# Binding the loops of a bacterial cold shock domain

The binder covers a surface made mostly of loops, with a few strand residues and a short helix alongside. This surface belongs to the target, a bacterial cold shock domain-containing protein, and mixes positive charges with aromatic and aliphatic side chains.

Target sequence: MAERVKGRVKWFSRVKGYGFIQPDGEGAEDVFVHYSAIVGEGFRNLDEGERVEFTIEDSPKGPQAANVVKLQE

Starting binder, a 92-residue minibinder: SGNSPEDRRLRRIRERIMRRMERIYQQMERAAKNKDIRRLRRLLRQLIRAAARYARVSRRAGISEDDEEYRGVMSSYERYKETARKIIRENQ

In silico complex, binder last:
């Protein structure tokens, strides 16, 4: 089972359907997120500064987020 | 495939349309949350018109349908359109 990571949305473009999440922790690299990685139904978007939990997967373009869930807070 | 002054102007117009679409998306989200179906229908019509204009201006600017930005914009448009249509049907 992949380790769950917490972070904060750095930015997300509804129009382009992607953005970046800044994981918690000093020096953590920003993680790419596509809207399809967001768990749930509906519009599946994120807002700048929103708290999220996710897993990190390797990709040719670097780490990317998967199973992104919005946290209550 | 141009880099003419007209093509640069068309790119600026495309950016303006994308900012409008962003605002429409945010409004659609609020309308859906509030179950304001009449407003959601109105916003969907506005979105369809904006997307059509984006596609037309992009074509005139020489932007290929394989362009990564173009595909992303159209993909998000289709997602919002289909989601809104589903919500409208379910709350008729």
């Amino acid at each position: 089972m992949a380790e769950r990571v917490k972070g904060r949305v750095k930015w997300f473009s509804r129009v382009k359907g992607y953005g970046f999440i800044q994981p918690d922790g000093e020096g953590a690299e920003d993680v790419f997120v596509h809207y399809s990685a967001i768990v749930g139904e509906g519009f599946r978007n994120l807002d700048e500064g929103e708290r999220v939990e996710f897993t990190i997967e390797d990709s040719p373009k670097g780490p990317q987020a998967a199973n992104v869930v919005k946290l209550q807070e | 495939s141009g880099n003419s002054p007209e093509d640069r102007r068309l790119r600026r117009i495309r950016e303006r349309i994308m900012r409008r679409m962003e605002r429409i998306y945010q409004q659609m989200e609020r309308a859906a949350k509030n179950k304001d179906i009449r407003r959601l229908r109105r916003l969907l019509r506005q979105l369809i018109r904006a997307a059509a204009r984006y596609a037309r201006v992009s074509r005139r600017a020489g932007i290929s349908e394989d362009d990564e930005e173009y595909r992303g914009v159209m993909s998000s448009y289709e997602r919002y359109k289909e989601t809104a249509r589903k919500i409208i049907r379910e709350n008729q």

Binder helix 1 lies against target Arg14 and Val15 and reaches Phe43. Helix 3 runs from target Lys61 and Val15 to Tyr35 and the loop from Gly42 to Asn45.

Every structure and effect here comes from prediction, and no binding was measured. Each round mutates the parent sequence, the best binder so far. Residues are the binder's unless identified as the target's.

## 1. What does Tyr25 to Trp do?

Predicted affinity decreases sharply. Both rings pack from helix 1 against target Arg14 and Val15, but with Trp present, Glu22 loses its salt bridge, packing and backbone hydrogen bond to that arginine. The larger ring may disturb the fit around this loop, despite a new contact between Met28 and target Phe43.

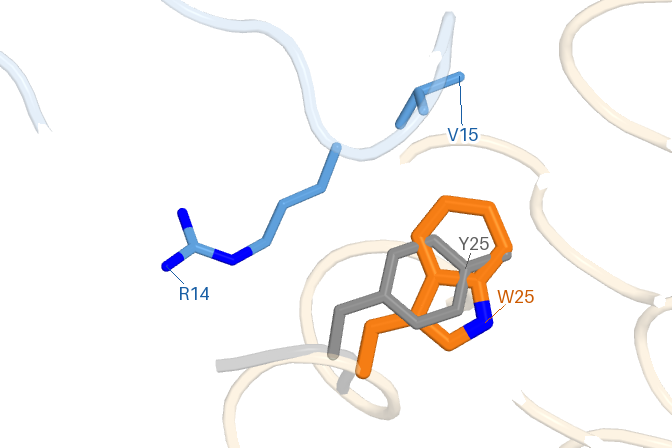
Tyr25 to Trp beside target Arg14 and Val15, with the old side chain gray, the new one orange and target residues blue. These views use one predicted model apiece and draw its polar contacts as dashes; some don't hold up in repeat predictions, and the text doesn't count them.

## 2. How does Tyr25 to Phe compare?

Predicted affinity is about the same. Phe keeps the packing on target Arg14 and Val15, suggesting that ring size matters more here than the hydroxyl. Tyr stays in the parent sequence.

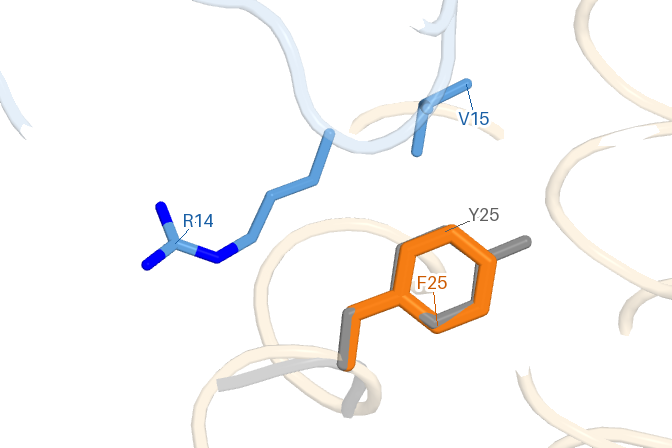
Tyr25 to Phe near target Arg14 and Val15.

## 3. What follows from Ile87 to Leu?

The predicted effect is neutral. Ile87, late in helix 3, rests on target Phe43, whereas Leu makes no steady contact. Arg79 now packs on that ring, which may compensate.

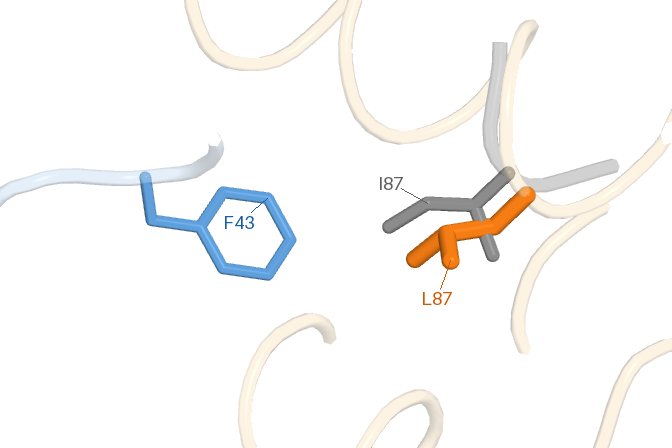
Ile87 to Leu with target Phe43.

## 4. What do Glu22 to Asp and Val73 to Phe do together?

They leave predicted affinity essentially unchanged. In helix 1, Glu22 forms a salt bridge with target Arg14 and hydrogen bonds to the backbone of Arg14 and Val15; the shorter Asp only grazes them. In helix 3, Phe73 packs on target Val15 as Val did. Either the polar contacts are dispensable or the ring offsets their loss.

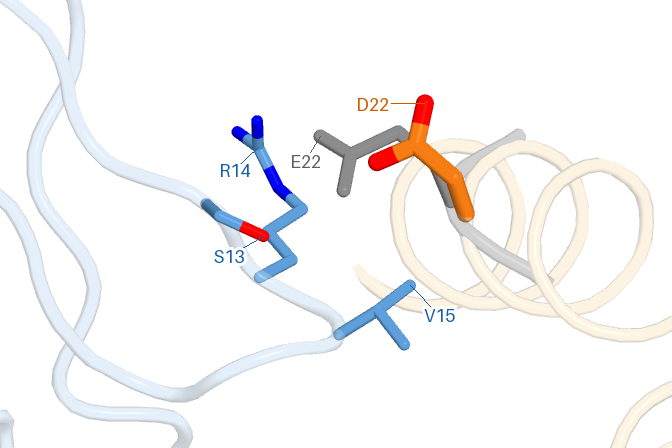
Glu22 to Asp beside target Ser13, Arg14 and Val15.

## 5. And Glu22 to Asp with Tyr25 to Phe?

Again, predicted affinity hardly moves. Asp22 retains only packing on target Val15, while Phe25 covers target Arg14 and Val15. Since Phe25 was neutral alone, the polar contacts of Glu22 look dispensable, and their loss is unlikely to explain round 1 by itself.

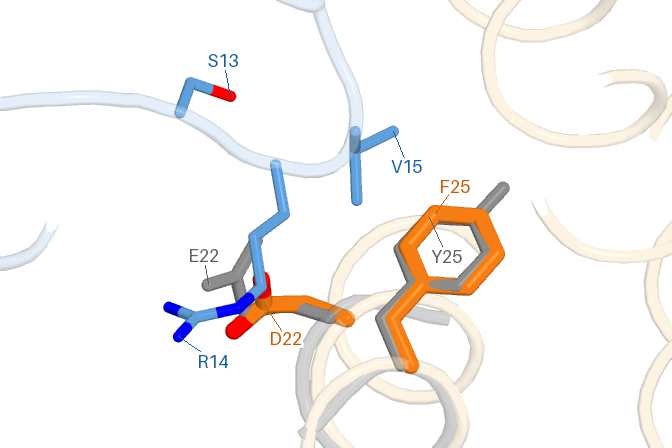
Glu22 to Asp and Tyr25 to Phe near target Ser13, Arg14 and Val15.

## 6. What is the effect of Ala84 to Trp?

The predicted effect is negative. Ala84 in helix 3 brushes target Phe43, and Trp finds no steady target contact. Ser76 loses its hydrogen bond to the backbone of target Gly17, but that also happens in neutral rounds. The contacts leave the decrease unexplained, though the bulk may disturb the binder's own packing.

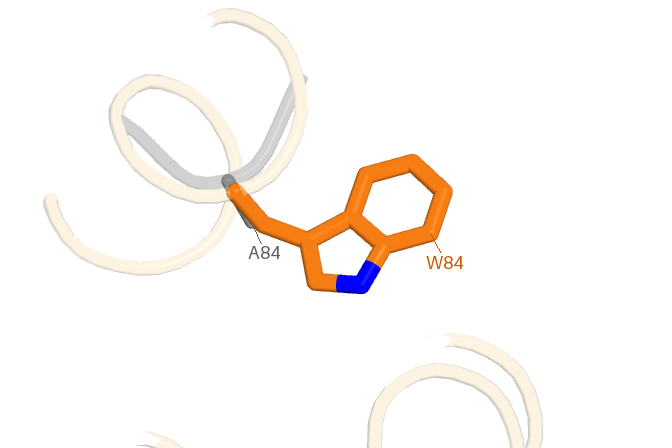
Ala84 to Trp, with no target residue close enough to be drawn.

## 7. How does Glu29 to Leu fare?

Predicted affinity holds steady. Leu keeps this helix 1 position packed on target Arg14 and Phe43, but cannot form the salt bridge to Arg14 or the hydrogen bond to target Asn45. Nonpolar packing appears to be an adequate substitute.

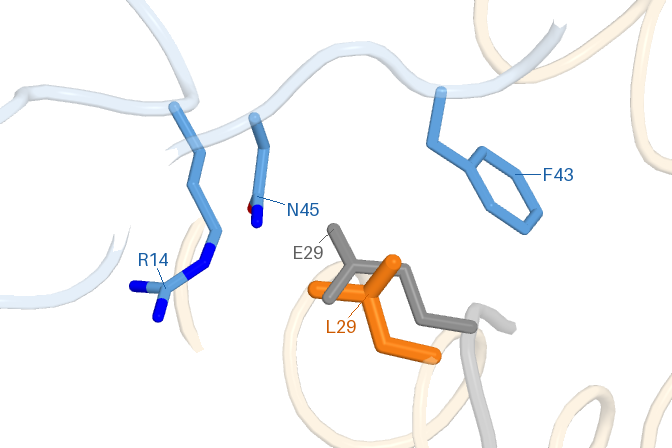
Glu29 to Leu among target Arg14, Phe43 and Asn45.

## 8. What comes of Arg79 to Asn with Thr83 to Glu?

This helix 3 pair has no clear predicted effect. Asn79 still packs on target Tyr35 but lacks the arginine's hydrogen bonds to the backbone of target Phe43 and Arg44. Glu83 keeps the packing on target Gly42 and Phe43 and adds a hydrogen bond to the Gly42 backbone, so gains and losses may cancel.

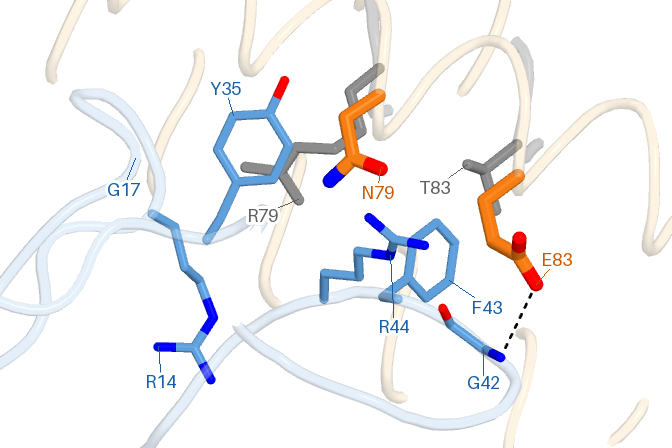
Arg79 to Asn and Thr83 to Glu with target Arg14, Gly17, Tyr35, Gly42, Phe43 and Arg44.

## 9. What happens with Ile87 to Trp?

Predicted affinity stays level. Like Leu in round 3, Trp gives up steady contact with target Phe43, suggesting that this edge of the interface contributes little.

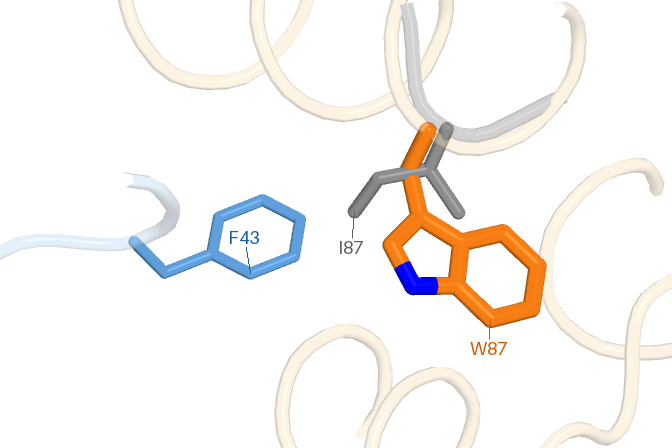
Ile87 to Trp with target Phe43.

## 10. What does Glu68 to Ser change?

It makes little difference to predicted affinity. Short, uncharged Ser loses the salt bridge from helix 3 to target Lys61. Charge pairs exposed to water often contribute little, which may apply here.

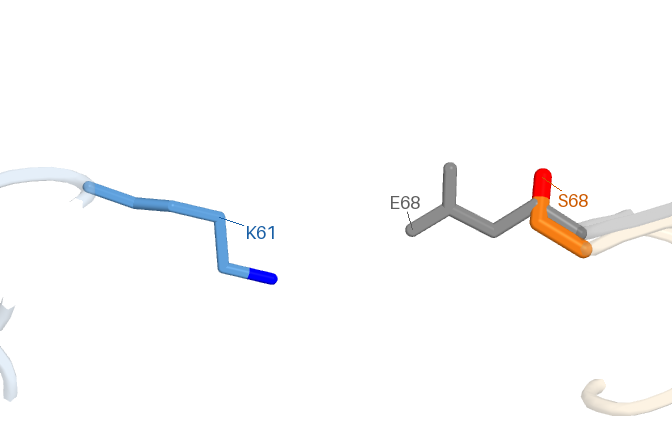
Glu68 to Ser with target Lys61.

## 11. How about Glu69 to Asp?

The predicted effect is neutral. Glu69 in helix 3 scarcely reaches target Lys16, while Asp forms a salt bridge with it. As in round 10, changing a charge pair with a target lysine seems to count for little.

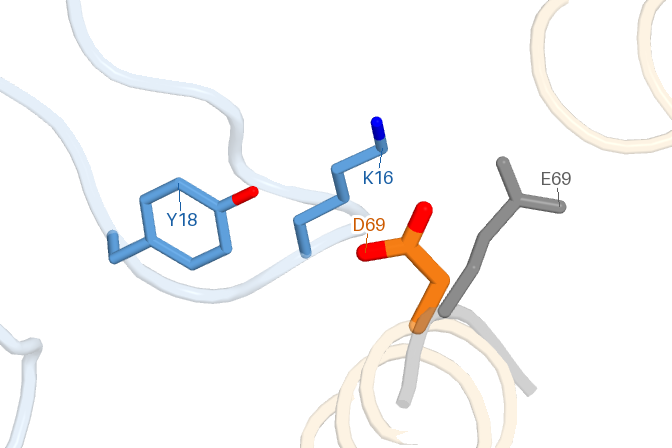
Glu69 to Asp near target Lys16 and Tyr18.

## 12. What results from Glu22 to Arg with Glu29 to Asp?

Predicted affinity decreases. Arg22 keeps only packing on target Val15. Asp29 preserves the salt bridge to target Arg14 and the hydrogen bond to target Asn45, but no longer packs on Arg14 or Phe43. Lost packing could be responsible, as could added positive charge near the target arginine; the pair does not separate them.

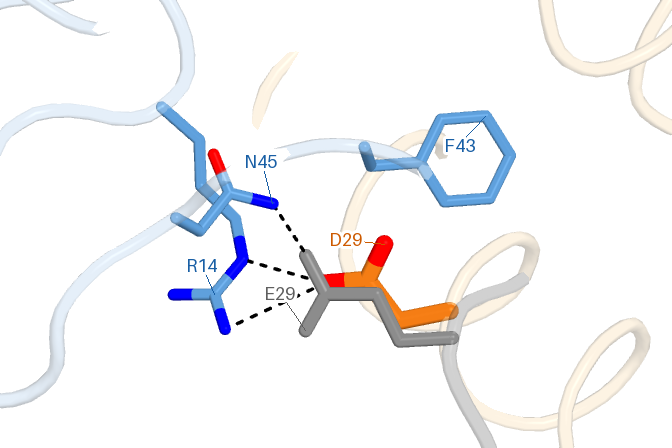
Glu29 to Asp among target Arg14, Phe43 and Asn45.

## 13. What do Val73 to Phe and Ala84 to Pro do?

Their predicted effect is negative. Phe73 still packs on target Val15, and Pro84 packs on target Phe43, which Ala only brushed. Proline lacks the backbone NH that a helix needs, and Phe73 was tolerated in round 4, so distortion of helix 3 is a plausible but unproven cause.

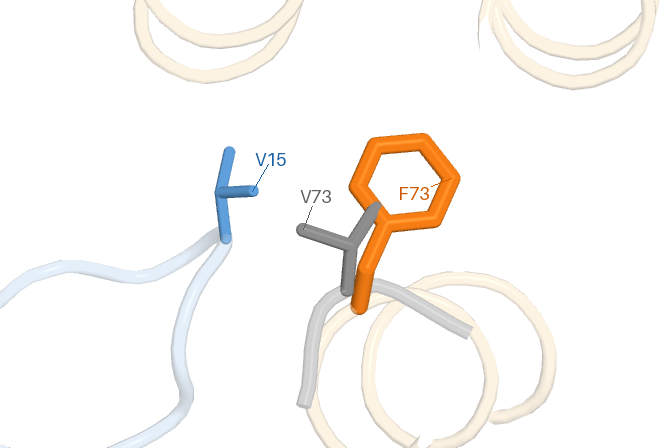
Val73 to Phe beside target Val15.

## 14. What follows from Gln26 to Arg with Gly72 to Leu?

Predicted affinity increases, and this becomes the parent sequence. In helix 1, Arg26 packs on target Arg14 as Gln did, bringing like charges close but adding a salt bridge to target Asp47. In helix 3, Gly72 hardly met target Val15 and Lys16, whereas Leu packs on Lys16. Leucine suits the lysine's hydrocarbon stem and favors a helix more than glycine does. Either mutation, or both, could supply the gain.

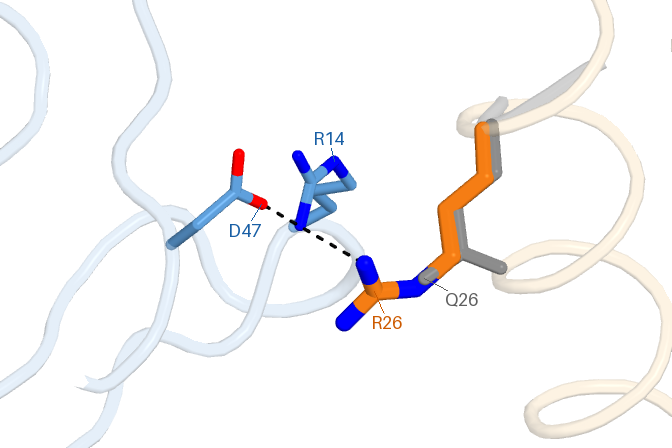
Gln26 to Arg with target Arg14 and Asp47.

## 15. How do Arg79 to Val and Thr83 to Trp fare?

Predicted affinity decreases from that of the new parent sequence. Val79 packs on target Phe43 instead of Tyr35, and Trp83 keeps Phe43 but loses target Gly42. Glu29 and Ile87 also lose their packing on Phe43. Val may be too short to reach the tyrosine, or Trp may crowd the loop.

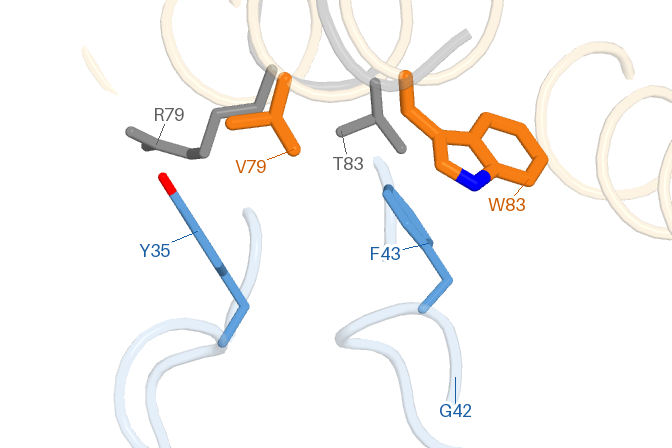
Arg79 to Val and Thr83 to Trp near target Tyr35, Gly42 and Phe43.

## 16. What about Glu29 to Leu with Leu72 to Tyr?

Predicted affinity is roughly unchanged, so the parent sequence stays. Tyr72 extends the packing from target Lys16 to Tyr18 and His34. Leu29 keeps only target Phe43, losing Arg14 and Asn45, and Arg26 loses its salt bridge to target Asp47. The wider aromatic contact may merely balance these losses.

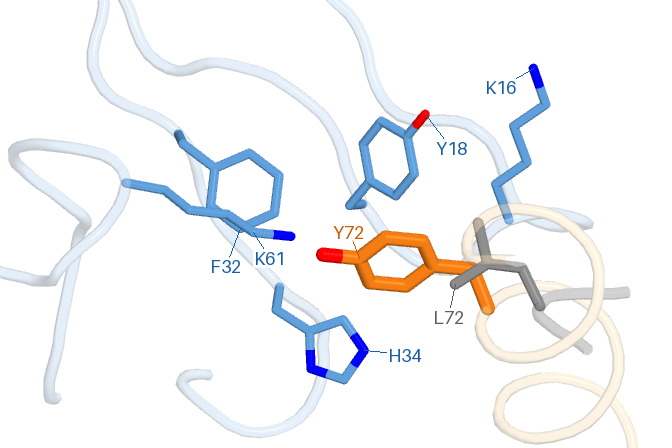
Leu72 to Tyr with target Lys16, Tyr18, Phe32, His34 and Lys61.

## 17. What does Arg79 to Met do?

The predicted effect is positive, and the mutation is kept. In the parent sequence, Arg79 packs on target Tyr35; Met packs on both Tyr35 and target Arg44. A long, uncharged side chain probably suits this site by covering the ring without putting positive charge near the target arginine. Ser75 also gains a hydrogen bond to target Tyr35, while the salt bridge from Arg26 to target Asp47 disappears.

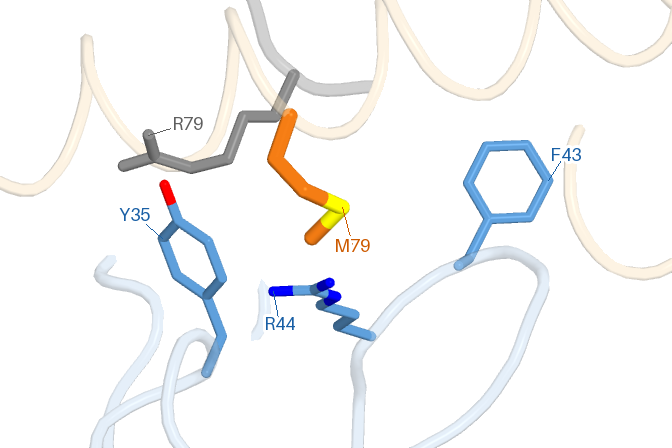
Arg79 to Met among target Tyr35, Phe43 and Arg44.

## What this target wants from a binder

The best design carries Gln26 to Arg, Gly72 to Leu and Arg79 to Met. Its predicted affinity is much higher than at the start, and its interface is modelled with confidence.

Final binder: SGNSPEDRRLRRIRERIMRRMERIYRQMERAAKNKDIRRLRRLLRQLIRAAARYARVSRRAGISEDDEEYRLVMSSYEMYKETARKIIRENQ

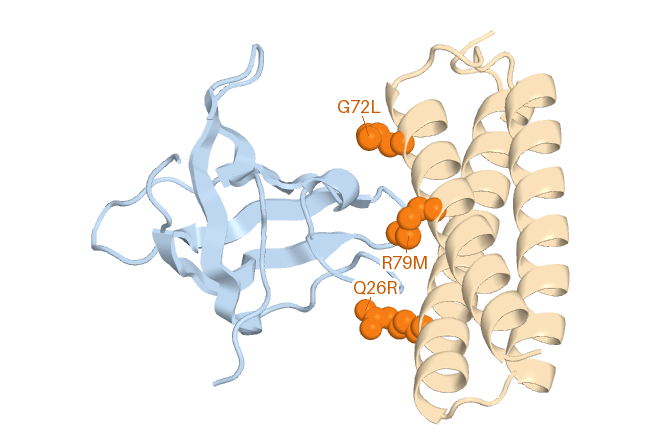
The whole final complex, with the target pale blue, the binder pale orange and side chains that differ from the start as orange spheres.

The predictions favor close packing around target Arg14 and Val15: Tyr or Phe at binder position 25, supported by Met18, Glu22 and Val73, with Glu or Leu at 29 reaching target Phe43. Met28, Tyr80, Thr83 and Ala84 also pack on that ring, although positions 28 and 80 are untested.

Along helix 3, they favor long, uncharged Met at 79 against target Tyr35 and Arg44. They also favor Leu72 on target Lys16 and Tyr18 together with Arg26 on target Arg14, a pair whose separate contributions are unknown. Individual salt bridges and the side chain at 87 appear to matter less.

The predictions argue against Trp at 25 or 84, and against three combinations: Arg22 with Asp29, Phe73 with Pro84, and Val79 with Trp83.